# Designing a minibinder against the Gnk2-homologous domain of cysteine-rich repeat secretory protein 55

A tyrosine on an edge strand stood out at the target site, its ring surrounded by binder side chains. The target was the Gnk2-homologous domain of Arabidopsis thaliana cysteine-rich repeat secretory protein 55. The 63-residue binder paired a strand with that edge and laid two helices across the adjoining sheet. All structures and outcomes were computed predictions, and none was tested experimentally.

Target sequence: TGAGLIYFNVANVTEIDPKKFDNELGALFDKIRSEAVLPKNKGLGKGKTKLTPFVTLNGLVQCTRDLSELDCAQCFATAVGSFMTTCHNKKGCRVLYSSCYVRYEFYPF

Starting binder: MPEFDSYDWGIIRIGASERLEEKFLEFDEALEELQKNGGSDEEIQELIERYLKEFRDELNRER

Backbone model:
Amino acid sequence: TGAGLIYFNVANVTEIDPKKFDNELGALFDKIRSEAVLPKNKGLGKGKTKLTPFVTLNGLVQCTRDLSELDCAQCFATAVGSFMTTCHNKKGCRVLYSSCYVRYEFYPF
Amino acid sequence: MPEFDSYDWGIIRIGASERLEEKFLEFDEALEELQKNGGSDEEIQELIERYLKEFRDELNRER
């Protein structure tokens, strides 16, 4: 019900099996969004994971500091959901909602 | 040449206006430039925070 923007790379993943990509993406974002809601991290989570010896997936999540831990987690959950729908099997995705931002790319950022 | 882009990108607006999309594009360019110049995690966090608040403020004005 919230307004947002999804900005995605039109290029499809070809470097790994789509199911493996889905699993690795999910695991990365479970980790970094859990880290982001820890008070010391002030809403920011960043991380990377190797998909192959030559390809690294890079991720970032951030919510605004005025959100409670619960509201931040809920915003991330909604935004990351777009990775499995609009952005499914894409080589990059950036999702902007009013209080959080999530992004992944195959390059460091 | 700011509009030169080596990637093809799609965009989906979820109840967002063209004005909000313009703000996102400004944010995206600013973030990319900061990262290219070796911006610290703190600088990146502050930039993202500023633009998210601006995006929220603009959404509220449009209602």

Each step made replacements in the baseline, the best binder up to that point.

## The polar side of the first helix

Replacing Asp28 with Ala left predicted binding unchanged. The aspartate had formed a salt bridge with target Arg94, which alanine scarcely reached, so the bridge appeared dispensable. Here and in later ties, the baseline was kept.

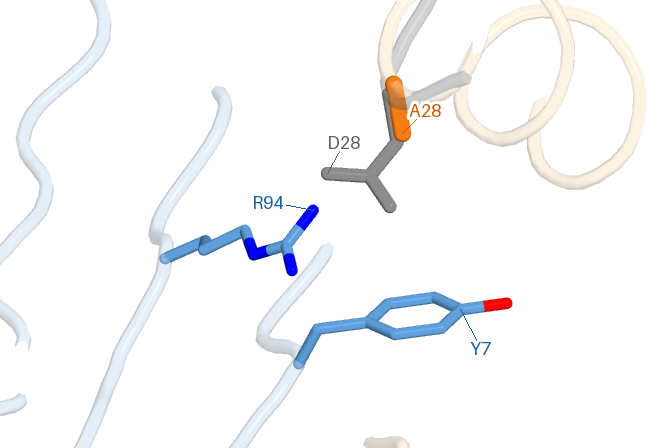
Asp28 to Ala, with the old side chain in gray, the new one in orange and target Tyr7 and Arg94 in blue. Here and below, any dashes link polar atoms that lie close in one sampled model; the text goes by what most predictions agree on, which may be fewer bonds.

Glu32 to Ser, a turn further along, was predicted to be harmless. Glutamate had only grazed target Arg94 and Tyr107, and serine made no lasting contact, suggesting there was little to lose.

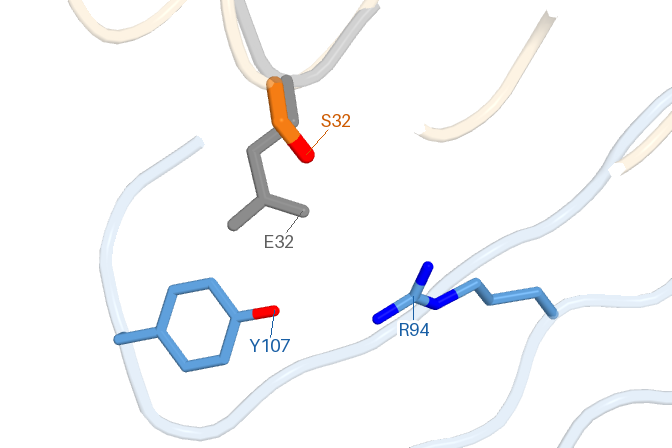
Glu32 to Ser, with target Arg94 and Tyr107.

## The helical face and the paired strand

Ile12 to Leu in the strand, with Gln45 to Asn and Leu59 to Ile in the second helix, made no appreciable difference to predicted binding. Leu12 added packing against target Ile6 and Thr86, and Ile59 reached target Ser98. The shorter Asn45 lost target Asn41 and Leu44, and binder Phe55 packed less widely, so gains and losses may have cancelled.

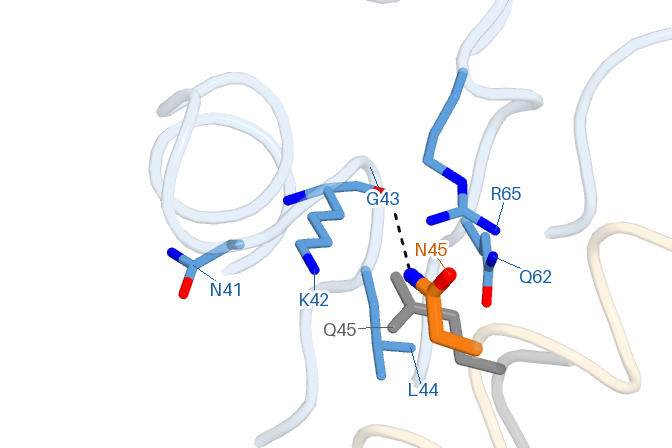
Gln45 to Asn, with target Asn41, Lys42, Leu44 and Gln62.

Phe24 to His and Leu52 to Arg, one in each helix, reduced predicted binding. Phe24 had rested on target Leu5, Tyr7, Arg94 and Leu96, and Leu52 on target Thr64, Leu96, Cys100 and Tyr101. The new complex could not be modelled reliably, but polar groups plausibly suited this largely hydrophobic surface poorly.

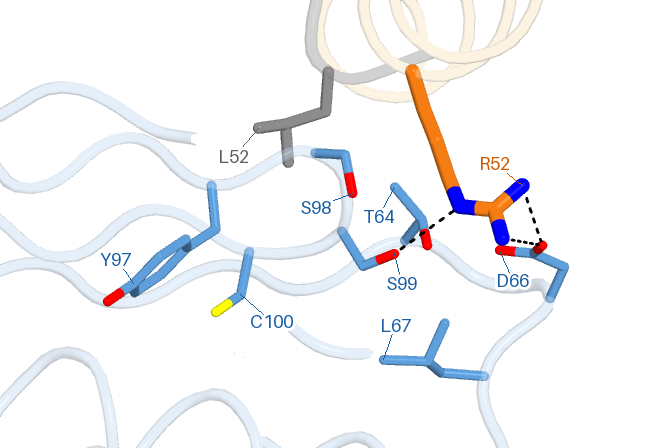
Leu52 to Arg, with target Thr64, Asp66, Ser99 and Cys100.

Binder Tyr7 to Phe, Gln45 to Lys and Arg56 to Pro together gave what was expected to be a weaker binder, whose placement was uncertain. The loop tyrosine had made no persistent contact, whereas Gln45 had hydrogen-bonded to the target backbone and Arg56 to target Ser99. Proline also removed a salt bridge to target Asp66 and may have distorted the second helix, although its effect was not isolated.

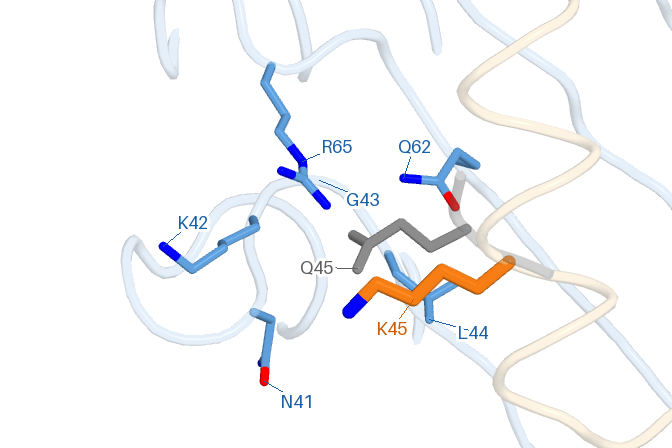
Gln45 to Lys, with target Asn41, Lys42, Gln62 and Arg65.

The combination of Gly10 to Leu, Phe24 to Asp and Asp41 to Met was predicted to be harmful, and no dependable binding arrangement emerged. Gly10 had paired with the backbone of target Phe8, and Asp41, in the second helix, with the charge of target Lys46. Putting a carboxylate where Phe24 had covered target Leu5 and Leu96 was one possible cause.

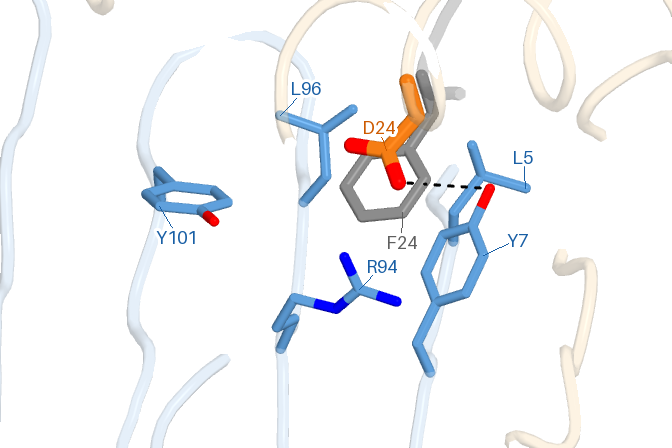
Phe24 to Asp, with target Leu5, Tyr7, Arg94 and Leu96.

Trp9 to Phe with Gln45 to Ser improved predicted binding, and both entered the baseline. On the strand, the smaller ring kept target Tyr7, Phe8 and Asn9 while giving up Gly92 and Arg94. Serine lost the hydrogen bonds to the backbone of target Asn41 and Lys42, but its hydroxyl bonded to target Gln62. Either replacement could have supplied the gain.

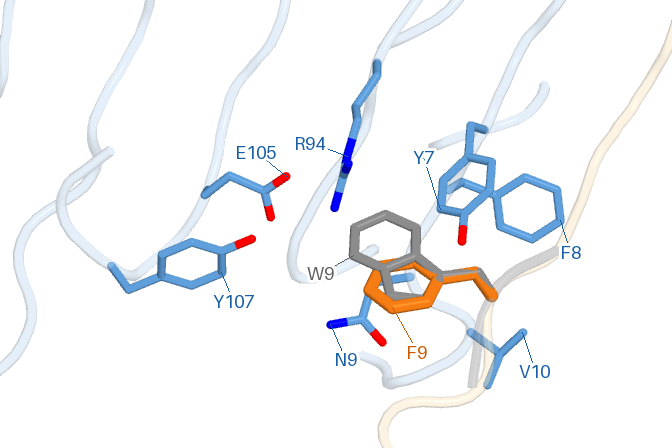
Trp9 to Phe, with target Tyr7, Phe8, Asn9 and Arg94.

With Ala16 to Thr, Asp28 to Gln and Phe55 to Trp, predicted binding was unchanged. The loop threonine met target Ala3 and Gly4, and glutamine exchanged the salt bridge to target Arg94 for a hydrogen bond. In the second helix, tryptophan retained target Gly4, Leu5, Leu96 and Ser98, suggesting room for a larger ring.

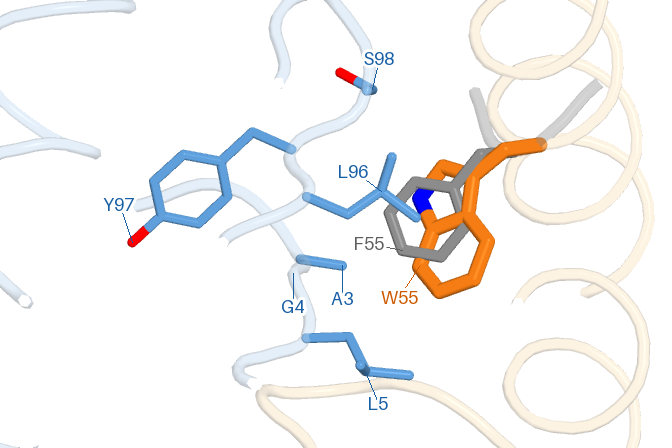
Phe55 to Trp, with target Gly4, Leu5, Leu96 and Ser98.

Leu31 to Arg and Gln35 to Asn, both in the first helix, were expected to weaken binding. Asparagine preserved the contact with target Phe109. Arginine lost leucine's packing against target Tyr101 and brought a positive charge close to target Arg103, making it the likelier cause.

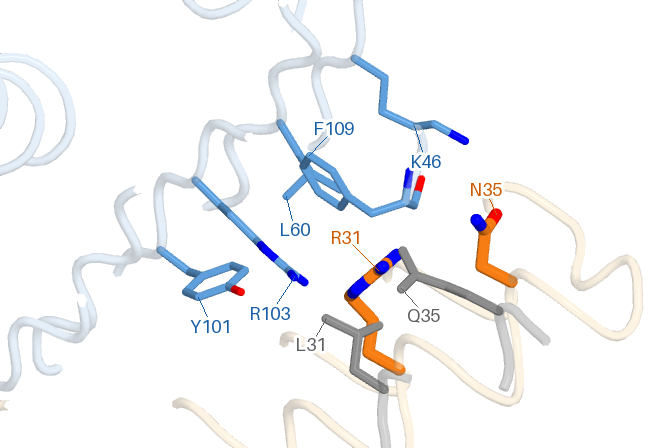
Leu31 to Arg and Gln35 to Asn, with target Tyr101, Arg103 and Phe109.

## The end of the strand and its loop

Ile14 to Leu was predicted to be harmless. Leucine maintained the backbone hydrogen bond to target Gly4 and the packing against Gly4 and Ile6, and also touched target Tyr97. Either aliphatic shape seemed to fit.

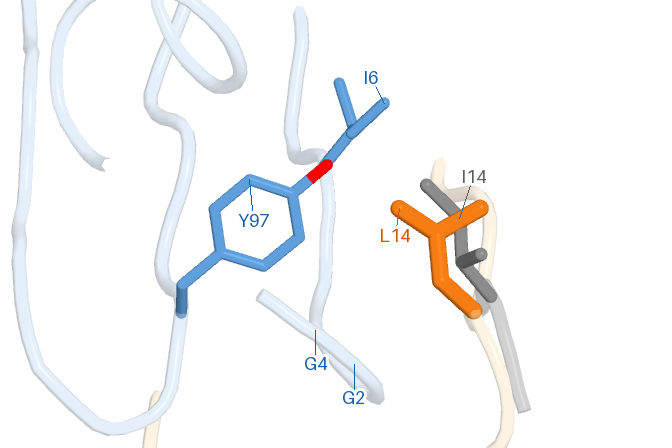
Ile14 to Leu, with target Gly4, Ile6 and Tyr97.

In the adjacent loop, Gly15 to Trp reduced predicted binding. Glycine had brushed target Ala3, whereas tryptophan lay against target Thr1, and binder Arg56 lost a hydrogen bond to target Thr64. These contacts gave no clear explanation, though the loop may have needed glycine's flexibility.

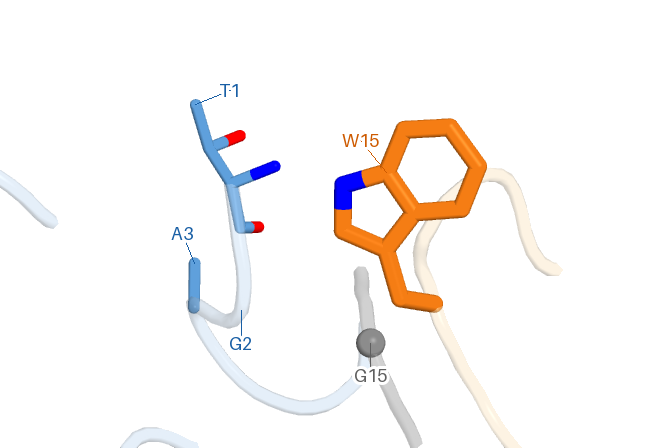
Gly15 to Trp, with target Thr1, Gly2 and Ala3.

## Side chains over the target sheet

A step combining Gly10 to Asn, Ile12 to Val and Glu49 to Leu was predicted to be helpful and became the baseline. Both strand positions kept their backbone pairing, with Asn10 now lying against target Phe8 and Val10, and Val12 touching target Thr86 instead of Phe8. In the second helix, Leu49 gave up glutamate's salt bridge and hydrogen bond to target Arg65 and packed along target Gln62, Thr64 and Arg65, while binder Glu46 took over the bridge. Added packing may have helped, but the contributions could not be separated.

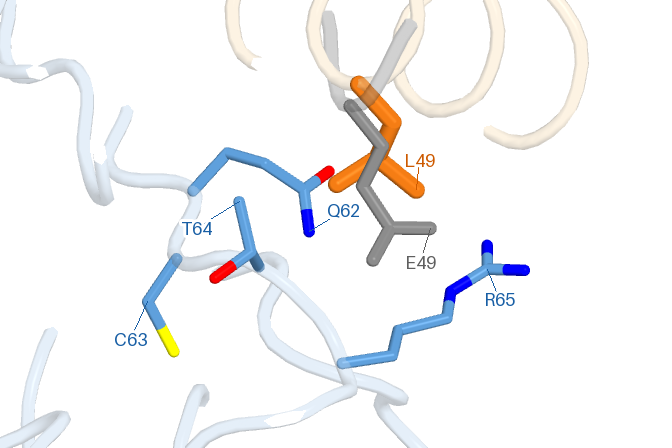
Glu49 to Leu, with target Gln62, Thr64 and Arg65.

Gln35 to Gly with Phe55 to Leu greatly reduced predicted binding. Glycine abandoned target Phe109, and leucine held target Leu96 and Tyr97 but no longer reached Gly4, Leu5 or Ser98. Both the smaller hydrophobic footprint and glycine's tendency to loosen helices could have contributed.

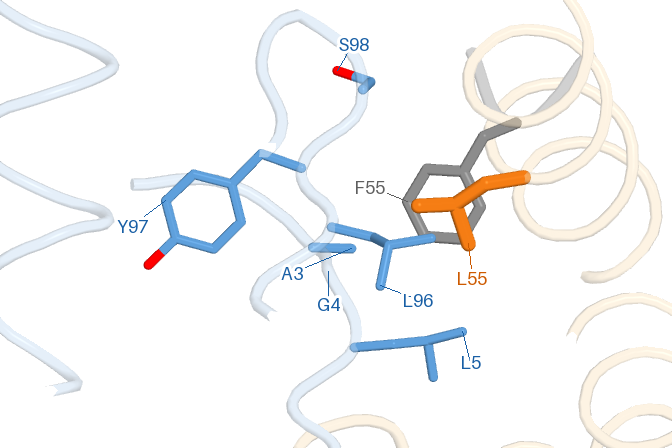
Phe55 to Leu, with target Gly4, Leu5, Leu96, Tyr97 and Ser98.

After Asp8 to Arg, Ile11 to Phe and Phe24 to Tyr, the design was expected to be a far weaker binder. Arg8, in the loop before the strand, kept the backbone bond to target Val10. Both new rings still met target Leu5 and Tyr7, although binder Leu31 lost target Tyr101. Such modest contact changes did not account for so large a drop.

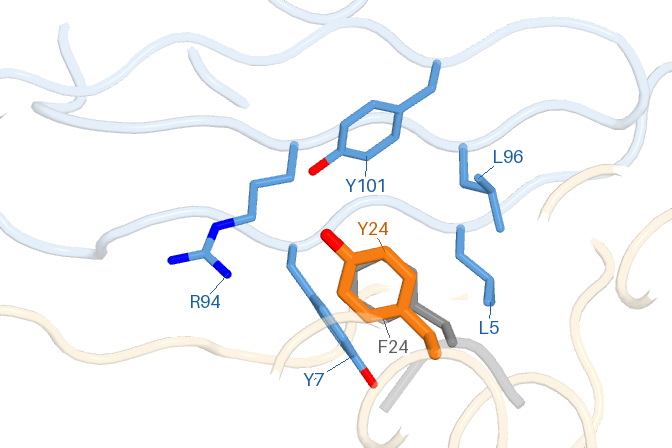
Phe24 to Tyr, with target Leu5, Tyr7, Arg94 and Leu96.

Asp8 to Glu with Val12 to Ala was predicted to be harmful. The backbone bonds to target Val10 and Ile6 survived, and glutamate added packing against Val10. Alanine lost target Thr86 and favors strands less than valine does, which may have mattered, though the glutamate could not be excluded.

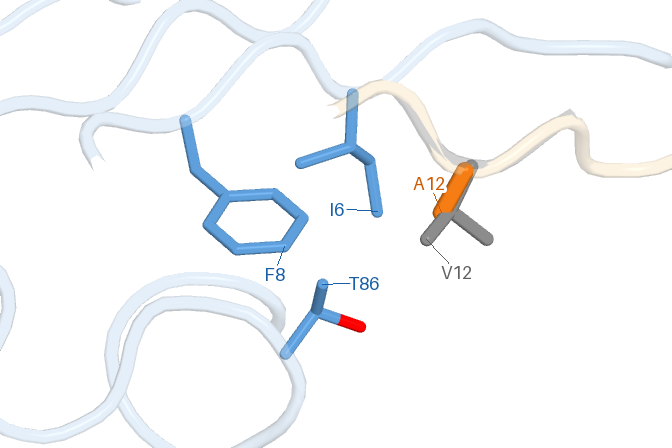
Val12 to Ala, with target Ile6, Phe8 and Thr86.

Ile48 to Tyr alone sharply reduced predicted binding. From the second helix, isoleucine had nestled among target Leu60, Gln62 and Tyr101. Tyrosine lost Leu60, and the distant binder Phe9 lost target Phe8 and Asn9, suggesting that the bulky ring shifted how the binder sat.

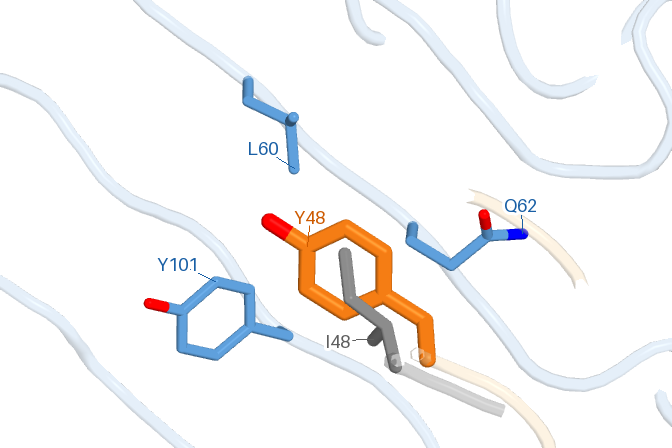
Ile48 to Tyr, with target Leu60, Gln62 and Tyr101.

Pairing Asp8 to Gly with Leu31 to Glu lowered predicted binding. Glycine retained the backbone bond to target Val10, while glutamate traded packing against target Tyr101 for a hydrogen bond to it and a salt bridge with target Arg103. Both charges had now fared poorly at position 31, hinting at a need for hydrophobic contact, although neither was tried alone.

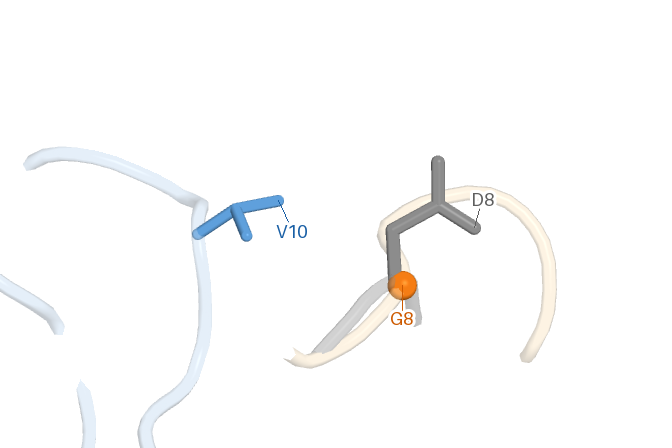
Asp8 to Gly, with target Val10.

Ile11 to Met yielded what was expected to be a stronger binder and was kept. This strand position touched target Leu5 and Tyr7 before and after, while binder Phe27 gained contact with target Leu96. The flexible, unbranched methionine may have let the first helix settle more closely.

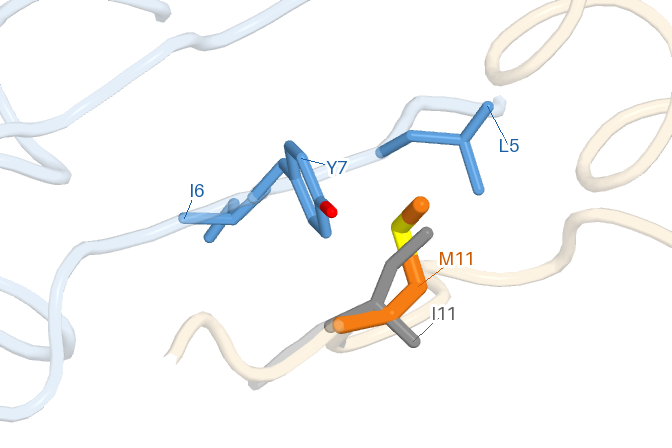
Ile11 to Met, with target Leu5, Ile6 and Tyr7.

## The whole interface

The best design carried Trp9 to Phe, Gly10 to Asn, Ile11 to Met, Ile12 to Val, Gln45 to Ser and Glu49 to Leu. Its predicted binding was greatly improved over the start, and its interface was modelled with confidence.

Final binder: MPEFDSYDFNMVRIGASERLEEKFLEFDEALEELQKNGGSDEEISELILRYLKEFRDELNRER

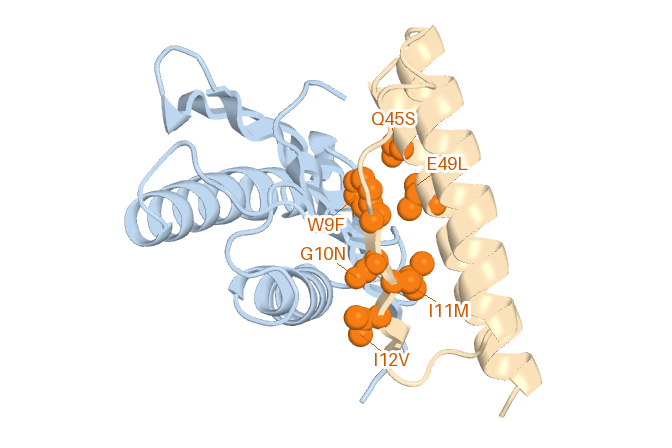
The final complex, with the target in pale blue, the binder in pale orange and side chains that differ from the start as orange spheres.

The predictions favored a binder whose backbone paired with target Gly4, Ile6, Phe8 and Val10. Along that strand they favored Met11, with aliphatic side chains larger than alanine at positions 12 and 14. Phe9, Asn10 and Val12, like Ser45 and Leu49 beside target Gln62, were supported only in combinations.

On the helices, the predictions favored hydrophobic cover for target Leu5, Tyr7, Leu60, Leu96 and Tyr101: phenylalanine at 24 and 27, leucine at 31 and 52, isoleucine at 48 and an aromatic ring at 55. Binder Arg56 remained paired with target Asp66, whereas the acids at 28 and 32 were individually dispensable. The clearest things to avoid were tyrosine at 48 and tryptophan at 15. Combined replacements also argued against charge at 31 or 52, polar groups at 24, proline or glycine in the helices, and replacing Asp8.